Student: The target is the phage integrase SAM-like domain and Arm DNA-binding domain-containing protein from Flavobacteriales.

Target sequence: MNNNKLNILFVLDKVNTNSKGIAPLRCRVTYLQERKVFSIGLFINPNNWDSKKQLAKPPNEENNFINTQLSLIKNNINQAFLFLQVKEEKFDVNDIYTQYKGETLAREYGVLEYYEIYLEKLKKLIDVEIKKQTWDKFSYIRDDVKEFIKFYYKKSDIKLKDLDFNFITEFEYYSKTELKHQQVTINKSLQRFKKVVKQAVIQKYLESNPFEEHNPVKYY

Starting minibinder: SLAELYRKFLEFVGRNYRDPNPPMFKQFFEFYEDLSPRDVFRELVEIFREVFGDHDFGRDFARFLQ

Structure prediction before any mutation:
Amino acid sequence: MNNNKLNILFVLDKVNTNSKGIAPLRCRVTYLQERKVFSIGLFINPNNWDSKKQLAKPPNEENNFINTQLSLIKNNINQAFLFLQVKEEKFDVNDIYTQYKGETLAREYGVLEYYEIYLEKLKKLIDVEIKKQTWDKFSYIRDDVKEFIKFYYKKSDIKLKDLDFNFITEFEYYSKTELKHQQVTINKSLQRFKKVVKQAVIQKYLESNPFEEHNPVKYY
Amino acid sequence: SLAELYRKFLEFVGRNYRDPNPPMFKQFFEFYEDLSPRDVFRELVEIFREVFGDHDFGRDFARFLQ
């Protein structure tokens, strides 16, 4: 009786075989006598599936790729299982699936895309930690950054990971020459934009702060 | 066409995702090669939701295609 064992089985979904005889592979996880079956995004010719050995055969580029993916899936499910065991809370097969599904393709976020997330969170702090006027200032700077990205990069957005020191120096130059802002206004705008980017680093939307060594221009 | 959808899809994931898995998506499009582009889009949405936990893919890819 193996009620506490995690069992992982890959099964052919023969019902959904396509016109060329190719079938989806599914994953079946069994834990505490409960099952969860789900799609894993892999497809195989049934003639190439060894259900006893749980692998694709014969060795070739396509089948080796499938076998690599099956190993990764099994490892990720086992990692989800271990994570739940460490928490010392009761869990079932659906909890294992939910934890496993949390692993994902890492999404790359745009500068403006993240700025909207930042503004939405900051909005909830109005009359708690900040005044509406403070939120408005961050929103106006978001608009200036949007127009700068369009002006300089000819794009609607750029990725956070593509931010560099040149971005902030060119934005400063743009603010002087195109927006005609005074240096005191520019310095405030840059300070607020840097806060947004620093928060992106803290929240792990960005690995490191590209503006760490930037200093505001002093005016005399 | 489905070939055009596939090219747009690869462009979209290359821009918006870290470490895309081109061989996996090549197999996906080959599996569904007889479906209309609209039906393939629907299957992509389901795969992103079910396999990757990404509930925003459908909205964002549709916007990209416009």
């Amino acid at each position: 009786m193996n009620n506490n064992k995690l069992n992982i089985l890959f099964v052919l979904d023969k019902v959904n075989t396509n016109s060329k005889g190719i079938a989806p592979l599914r994953c079946r996880v069994t834990y505490l006598q409960e099952r969860k079956v789900f799609s894993i995004g892999l497809f195989i010719n049934p003639n190439n599936w060894d259900s006893k050995k749980q692998l694709a055969k014969p060795p070739n580029e396509e089948n080796n790729f499938i076998n690599t993916q099956l190993s990764l899936i099994k490892n990720n499910i086992n990692q989800a299982f271990l994570f739940l065991q460490v928490k010392e809370e009761k869990f079932d097969v659906n909890d294992i699936y939910t934890q496993y599904k949390g692993e994902t393709l890492a999404r790359e976020y745009g500068v403006l895309e993240y700025y909207e997330i930042y503004l939405e969170k900051l909005k909830k702090l109005i009359d708690v930690e900040i005044k509406k006027q403070t939120w408005d200032k961050f929103s106006y700077i978001r608009d200036d950054v949007k127009e700068f990205i369009k002006f300089y990069y000819k794009k609607s957005d750029i990725k956070l990971k593509d931010l560099d020191f040149n971005f902030i120096t060119e934005f400063e130059y743009y603010s002087k020459t195109e927006l005609k802002h005074q240096q005191v206004t520019i310095n405030k705008s840059l300070q607020r934009f840097k806060k947004v980017v620093k928060q992106a680093v803290i929240q792990k939307y960005l690995e490191s702060n590209p503006f760490e060594e930037h200093n505001p221009v002093k005016y005399y | 066409s489905l070939a055009e959808l596939y090219r747009k899809f690869l462009e979209f994931v290359g821009r918006n995702y870290r470490d895309p898995n081109p061989p996996m998506f090549k197999q996906f499009f080959e599996f569904y090669e007889d479906l209309s582009p609209r039906d393939v889009f629907r299957e992509l949405v389901e795969i992103f939701r079910e396999v990757f936990g990404d509930h925003d893919f459908g909205r964002d890819f549709a916007r990209f295609l416009q």

All structures and outcomes here are computed predictions, with nothing measured in a lab.

What do the binder changes Arg15Asn and Arg49Phe do in the first trial?

Tutor: Computed binding goes down, so the baseline stays. Arg15's backbone hydrogen-bonds to target Lys159, while Arg49 only grazes target Lys101. The variant cannot be placed reliably, and neither change can be blamed alone.

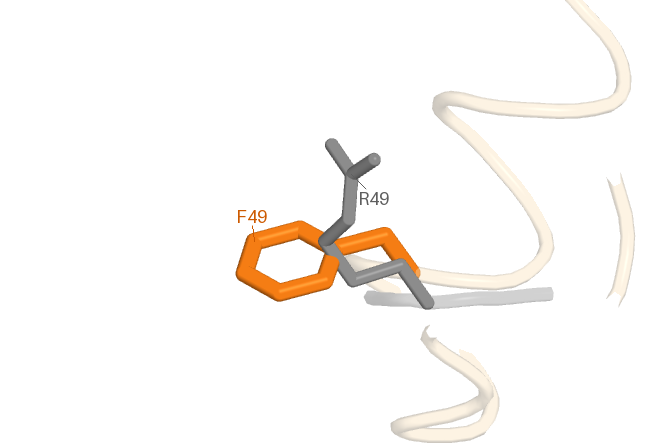
Arg49Phe, old side chain gray and new orange, with no target residue (blue in close-ups) near enough to draw. Here and below, any dashes link polar atoms that lie close in one sampled model; some don't hold up in repeat predictions, and the text doesn't count them.

Student: What about Tyr17Asp?

Tutor: It is predicted to be very harmful. Tyr17, in a binder loop, rests against target Arg107. Aspartate might seem a good partner for arginine, but no dependable complex emerges, suggesting that charge cannot replace the ring's packing.

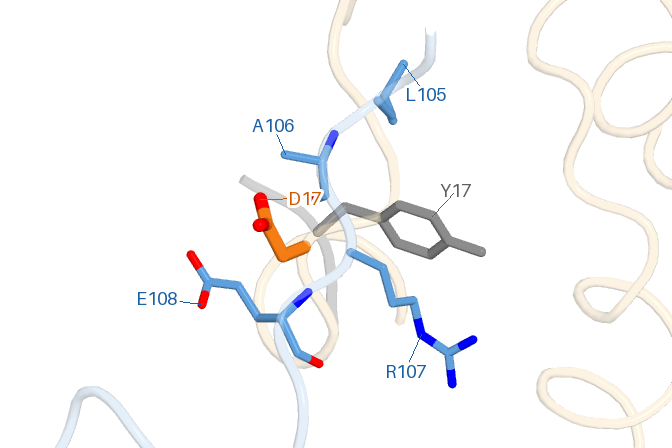
Tyr17Asp, overlaid on the baseline pose, with target Leu105 through Glu108.

Student: And Ala62Gly, in helix 4?

Tutor: That is predicted to be harmless, but brings no gain and is not kept. Neither residue holds a steady contact with the target, although binder Glu50 picks up packing against target Ser39.

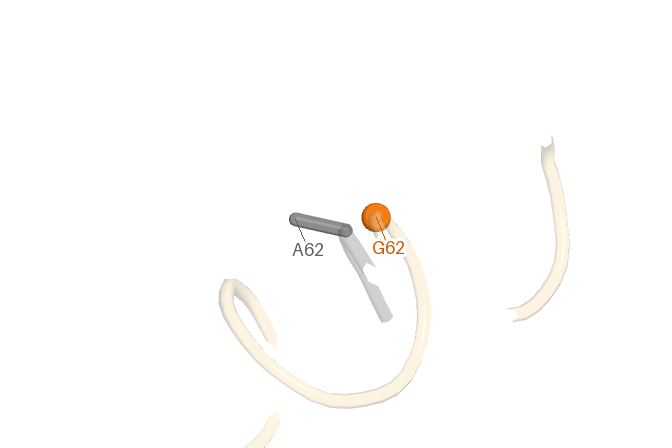
Ala62Gly, with no target residue close enough to show.

Student: How do Asn16Ile and Arg18Val fare together?

Tutor: They are expected to reduce affinity sharply. Binder Asn16 and Arg18 form backbone-to-backbone hydrogen bonds with target Glu108 and Ala106, respectively. Asn16 also bonds to target Lys159, and Arg18 lies against Glu108. The branched replacements may disturb this pairing, but the variant's placement is uncertain.

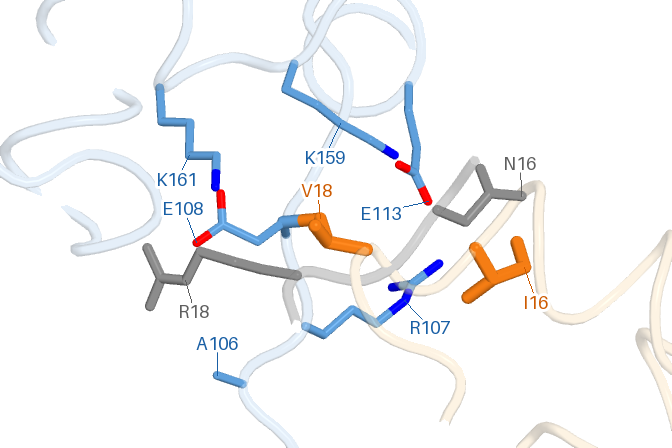
Asn16Ile and Arg18Val, with target Ala106, Arg107, Glu108 and Lys159.

Student: What happens with Phe31Tyr, in helix 2?

Tutor: It is predicted to boost binding and joins the baseline. The ring still packs against target Asn18, Ile22, Pro24 and Phe43, though no longer Ala23, and the backbone still bonds to Asn18. The likely gain is a new hydrogen bond, presumably from the hydroxyl, to the backbone of the target's Asn16.

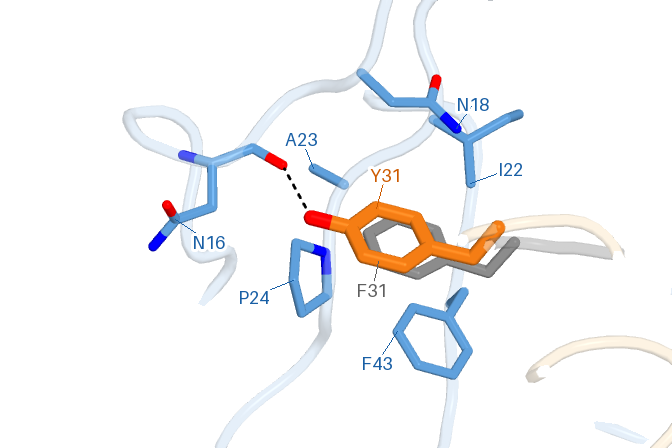
Phe31Tyr among target Asn16, Asn18, Ile22, Ala23, Pro24 and Phe43.

Student: On that baseline, what does Tyr17Met do?

Tutor: Computed binding drops. Tyrosine now lies against target Leu105 and Arg107, whereas methionine merely brushes Ala106, Arg107 and Glu108. Binder Asp60 loses its salt bridge to Arg107, and binder Phe52 shifts from Leu105 to Ala106. A new bond from binder Glu50's backbone to target Lys101 apparently cannot compensate.

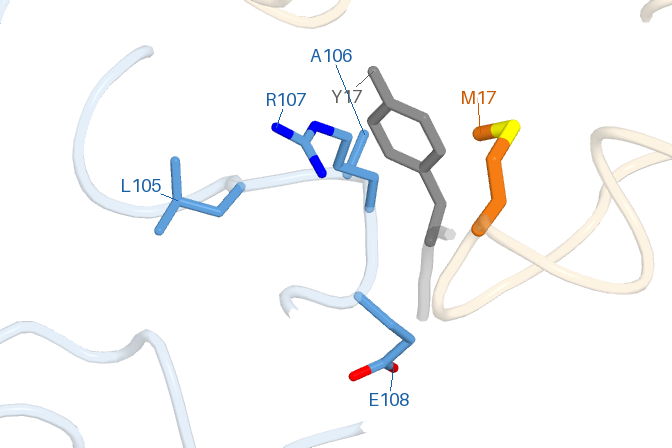
Tyr17Met beside target Leu105, Ala106, Arg107 and Glu108.

Student: And the trial pairing Met24Asn with Arg49Glu?

Tutor: It is predicted to diminish binding greatly, with no trustworthy bound structure. Met24, in helix 2, sits against target Gly41 and Phe65, so polar asparagine may remove useful hydrophobic contact. The charge reversal at binder position 49, near target Lys101, could also contribute.

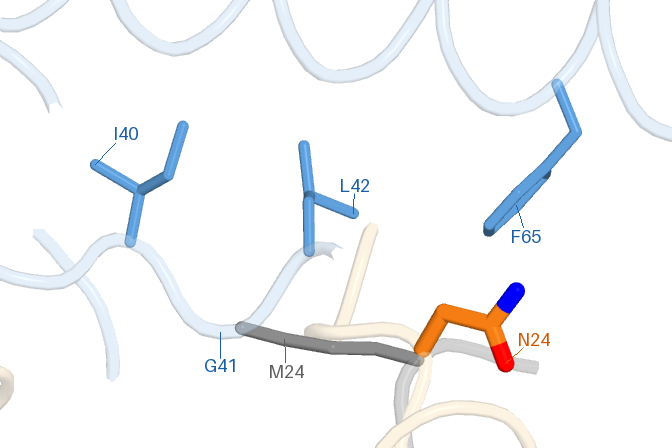
Met24Asn with target Ile40, Gly41, Leu42 and Phe65.

Student: How does Glu50Asp, in helix 3, compare?

Tutor: It is expected to reduce affinity. The backbone hydrogen bond to target Tyr97 survives, but the bond to target Ser39 disappears. Aspartate has the same charge yet is one carbon shorter, so reach probably matters.

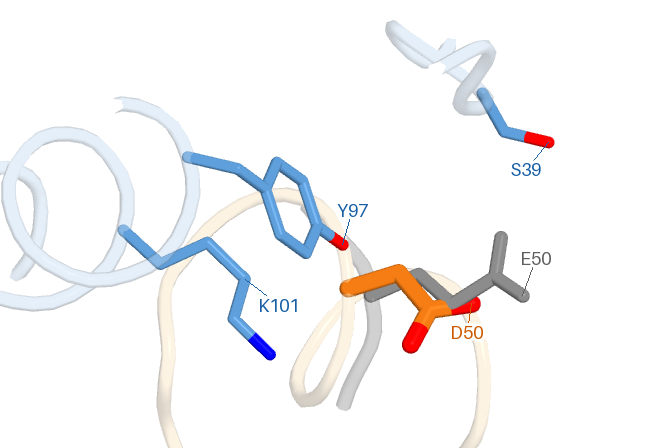
Glu50Asp with target Ser39, Tyr97 and Lys101.

Student: What about Met24Leu with Gln27Leu?

Tutor: Computed binding goes up, and both are carried forward. Each position keeps its contact with target Phe65. Leu24 trades target Gly41 for Leu42, while Leu27 adds target Glu62 and Ile66. The leucines, a helical turn apart, plausibly cover this largely hydrophobic patch better, though their contributions cannot be separated.

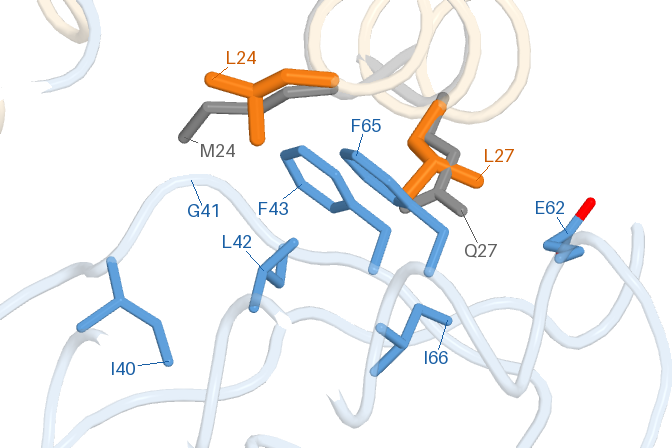
Met24Leu and Gln27Leu with target Gly41, Leu42, Glu62, Phe65 and Ile66.

Student: Then what does Leu24Gln do?

Tutor: Computed binding falls steeply. Glutamine still touches target Phe65 and hydrogen-bonds to the backbone of Ile40 and Gly41, but loses Leu42. Those bonds may not repay the cost of stripping water from an amide, which would also fit the trial containing Met24Asn.

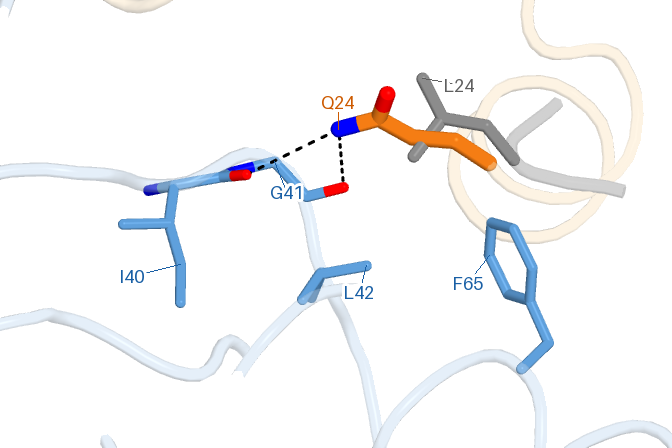
Leu24Gln with target Ile40, Gly41, Leu42 and Phe65.

Student: And Asn16Asp plus Glu50Thr?

Tutor: The pair is predicted to be strongly harmful, leaving the binding mode unclear. In the baseline, binder Asn16 bonds to target Glu108 and Lys159, and Glu50 to target Ser39 and Tyr97. Aspartate might repel Glu108, and threonine might fall short of Ser39, but neither effect is isolated.

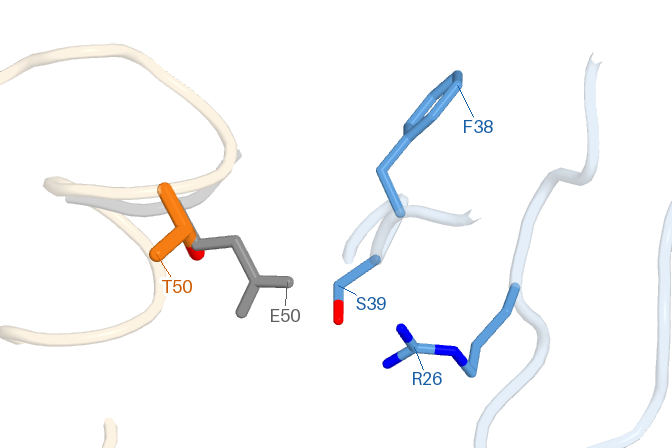
Glu50Thr, overlaid on the baseline pose, with target Arg26, Phe38 and Ser39.

Student: What comes of Ile47Tyr, in helix 3?

Tutor: It is expected to enhance affinity and enters the baseline. Isoleucine hardly reaches target Gly41, whereas tyrosine packs against it and hydrogen-bonds to its backbone. Binder Val51 gains contact with Gly41 too. Glycine leaves its backbone accessible, which probably suits a long ring tipped with a hydroxyl.

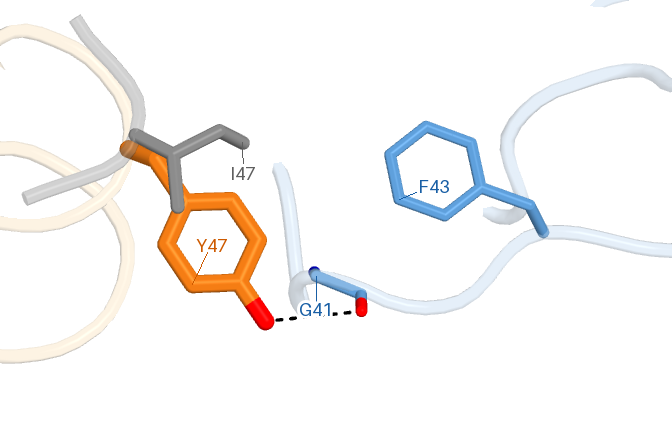
Ile47Tyr with target Gly41 and Phe43.

Student: How about Tyr17Trp?

Tutor: It is predicted to diminish binding. Tryptophan keeps target Arg107 but exchanges Leu105 for Ala106. Meanwhile, binder Arg18 loses its packing against Ala106, and binder Phe52 loses Leu105. With aspartate and methionine also falling short, tyrosine's particular size and shape seem to matter.

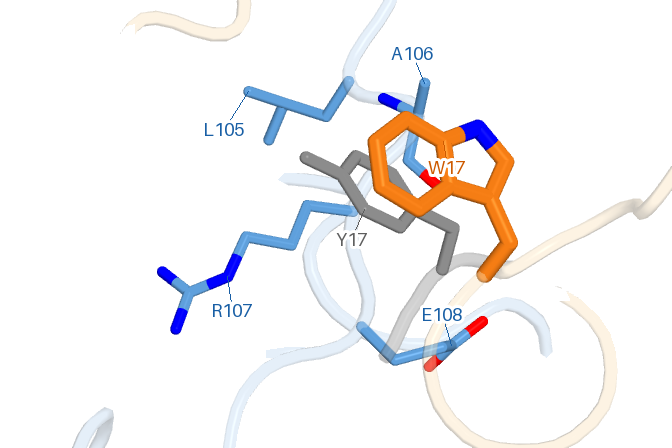
Tyr17Trp beside target Leu105, Ala106, Arg107 and Glu108.

Student: What do Tyr31Phe and Asp34Met do together?

Tutor: Computed binding goes far down, and no reliable arrangement emerges. The changes remove the hydroxyl thought to bond to target Asn16 and the loop carboxylate that bonds to target Ser19. Phenylalanine was already the poorer choice at 31, but it allowed a defined complex earlier, so Asp34Met may add to the loss.

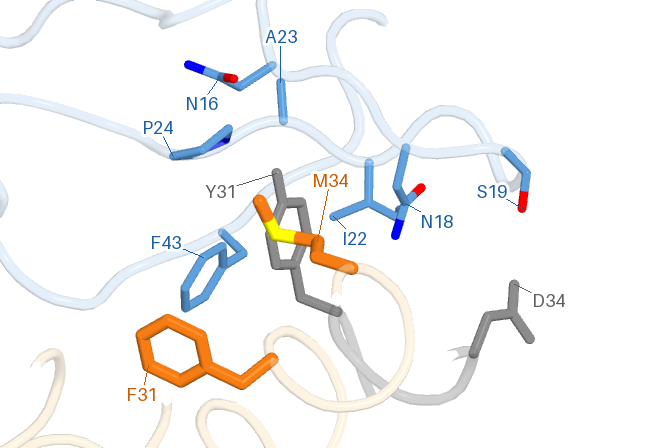
Tyr31Phe and Asp34Met, overlaid on the baseline pose, with target Asn16, Asn18, Ser19 and Phe43.

Student: And Glu30Gln with Glu33Trp?

Tutor: Computed binding is essentially unchanged, so the baseline stands. Gln30 removes a negative charge near target Glu62. Trp33 still lies against target Lys20 but gives up the salt bridge. Binder Tyr47 gains contact with target Phe43, while Asp34 loses its bond to target Ser19. These gains and losses may cancel.

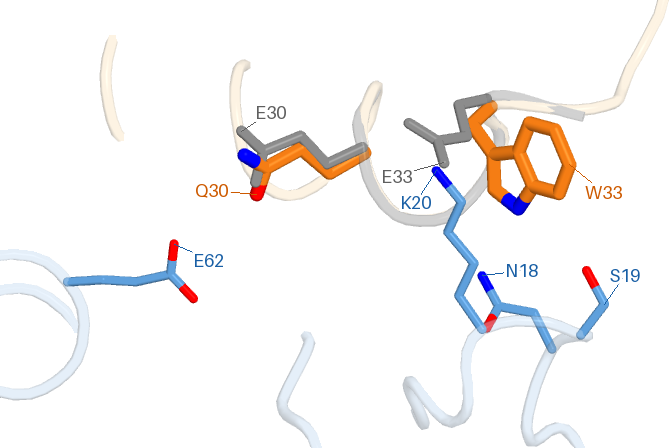
Glu30Gln and Glu33Trp with target Asn18, Ser19, Lys20 and Glu62.

Student: Which design is best overall?

Tutor: The one carrying Met24Leu, Gln27Leu, Phe31Tyr and Ile47Tyr. Its interface is confidently modelled, and its computed binding is far above the starting design's.

Final sequence: SLAELYRKFLEFVGRNYRDPNPPLFKLFFEYYEDLSPRDVFRELVEYFREVFGDHDFGRDFARFLQ

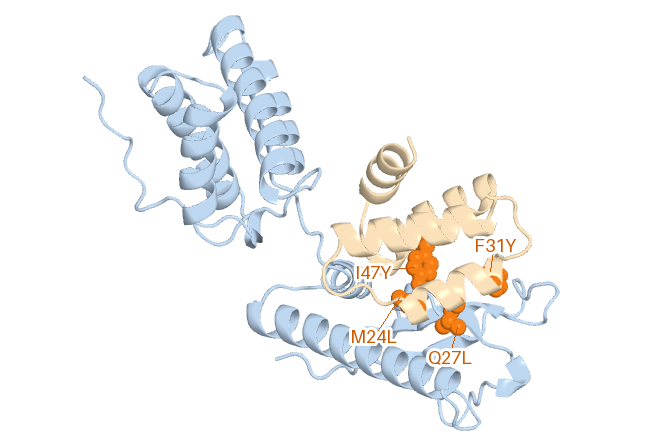
The final complex, target pale blue and binder pale orange, with changed side chains as orange spheres.

Student: So what does this target want from a binder?

Tutor: The predictions favor hydrophobic side chains at binder positions 24 and 27, with a leucine pair against target Leu42, Phe65 and Ile66. They favor tyrosines at 31 and 47, which combine packing with hydrogen bonds to the target backbone, and at 17, against target Leu105 and Arg107. Binder Glu50 seems to need its length to reach target Ser39. Paired changes suggest, less firmly, keeping binder Asn16 and Arg18 along the target's Ala106 to Glu108 loop, and Asp34 by target Ser19.

They argue against polar amides at 24, a shorter side chain at 50, and acidic, flexible or bulkier replacements for Tyr17. Extra hydrogen bonds appear to help when they accompany good packing, and not when they replace it.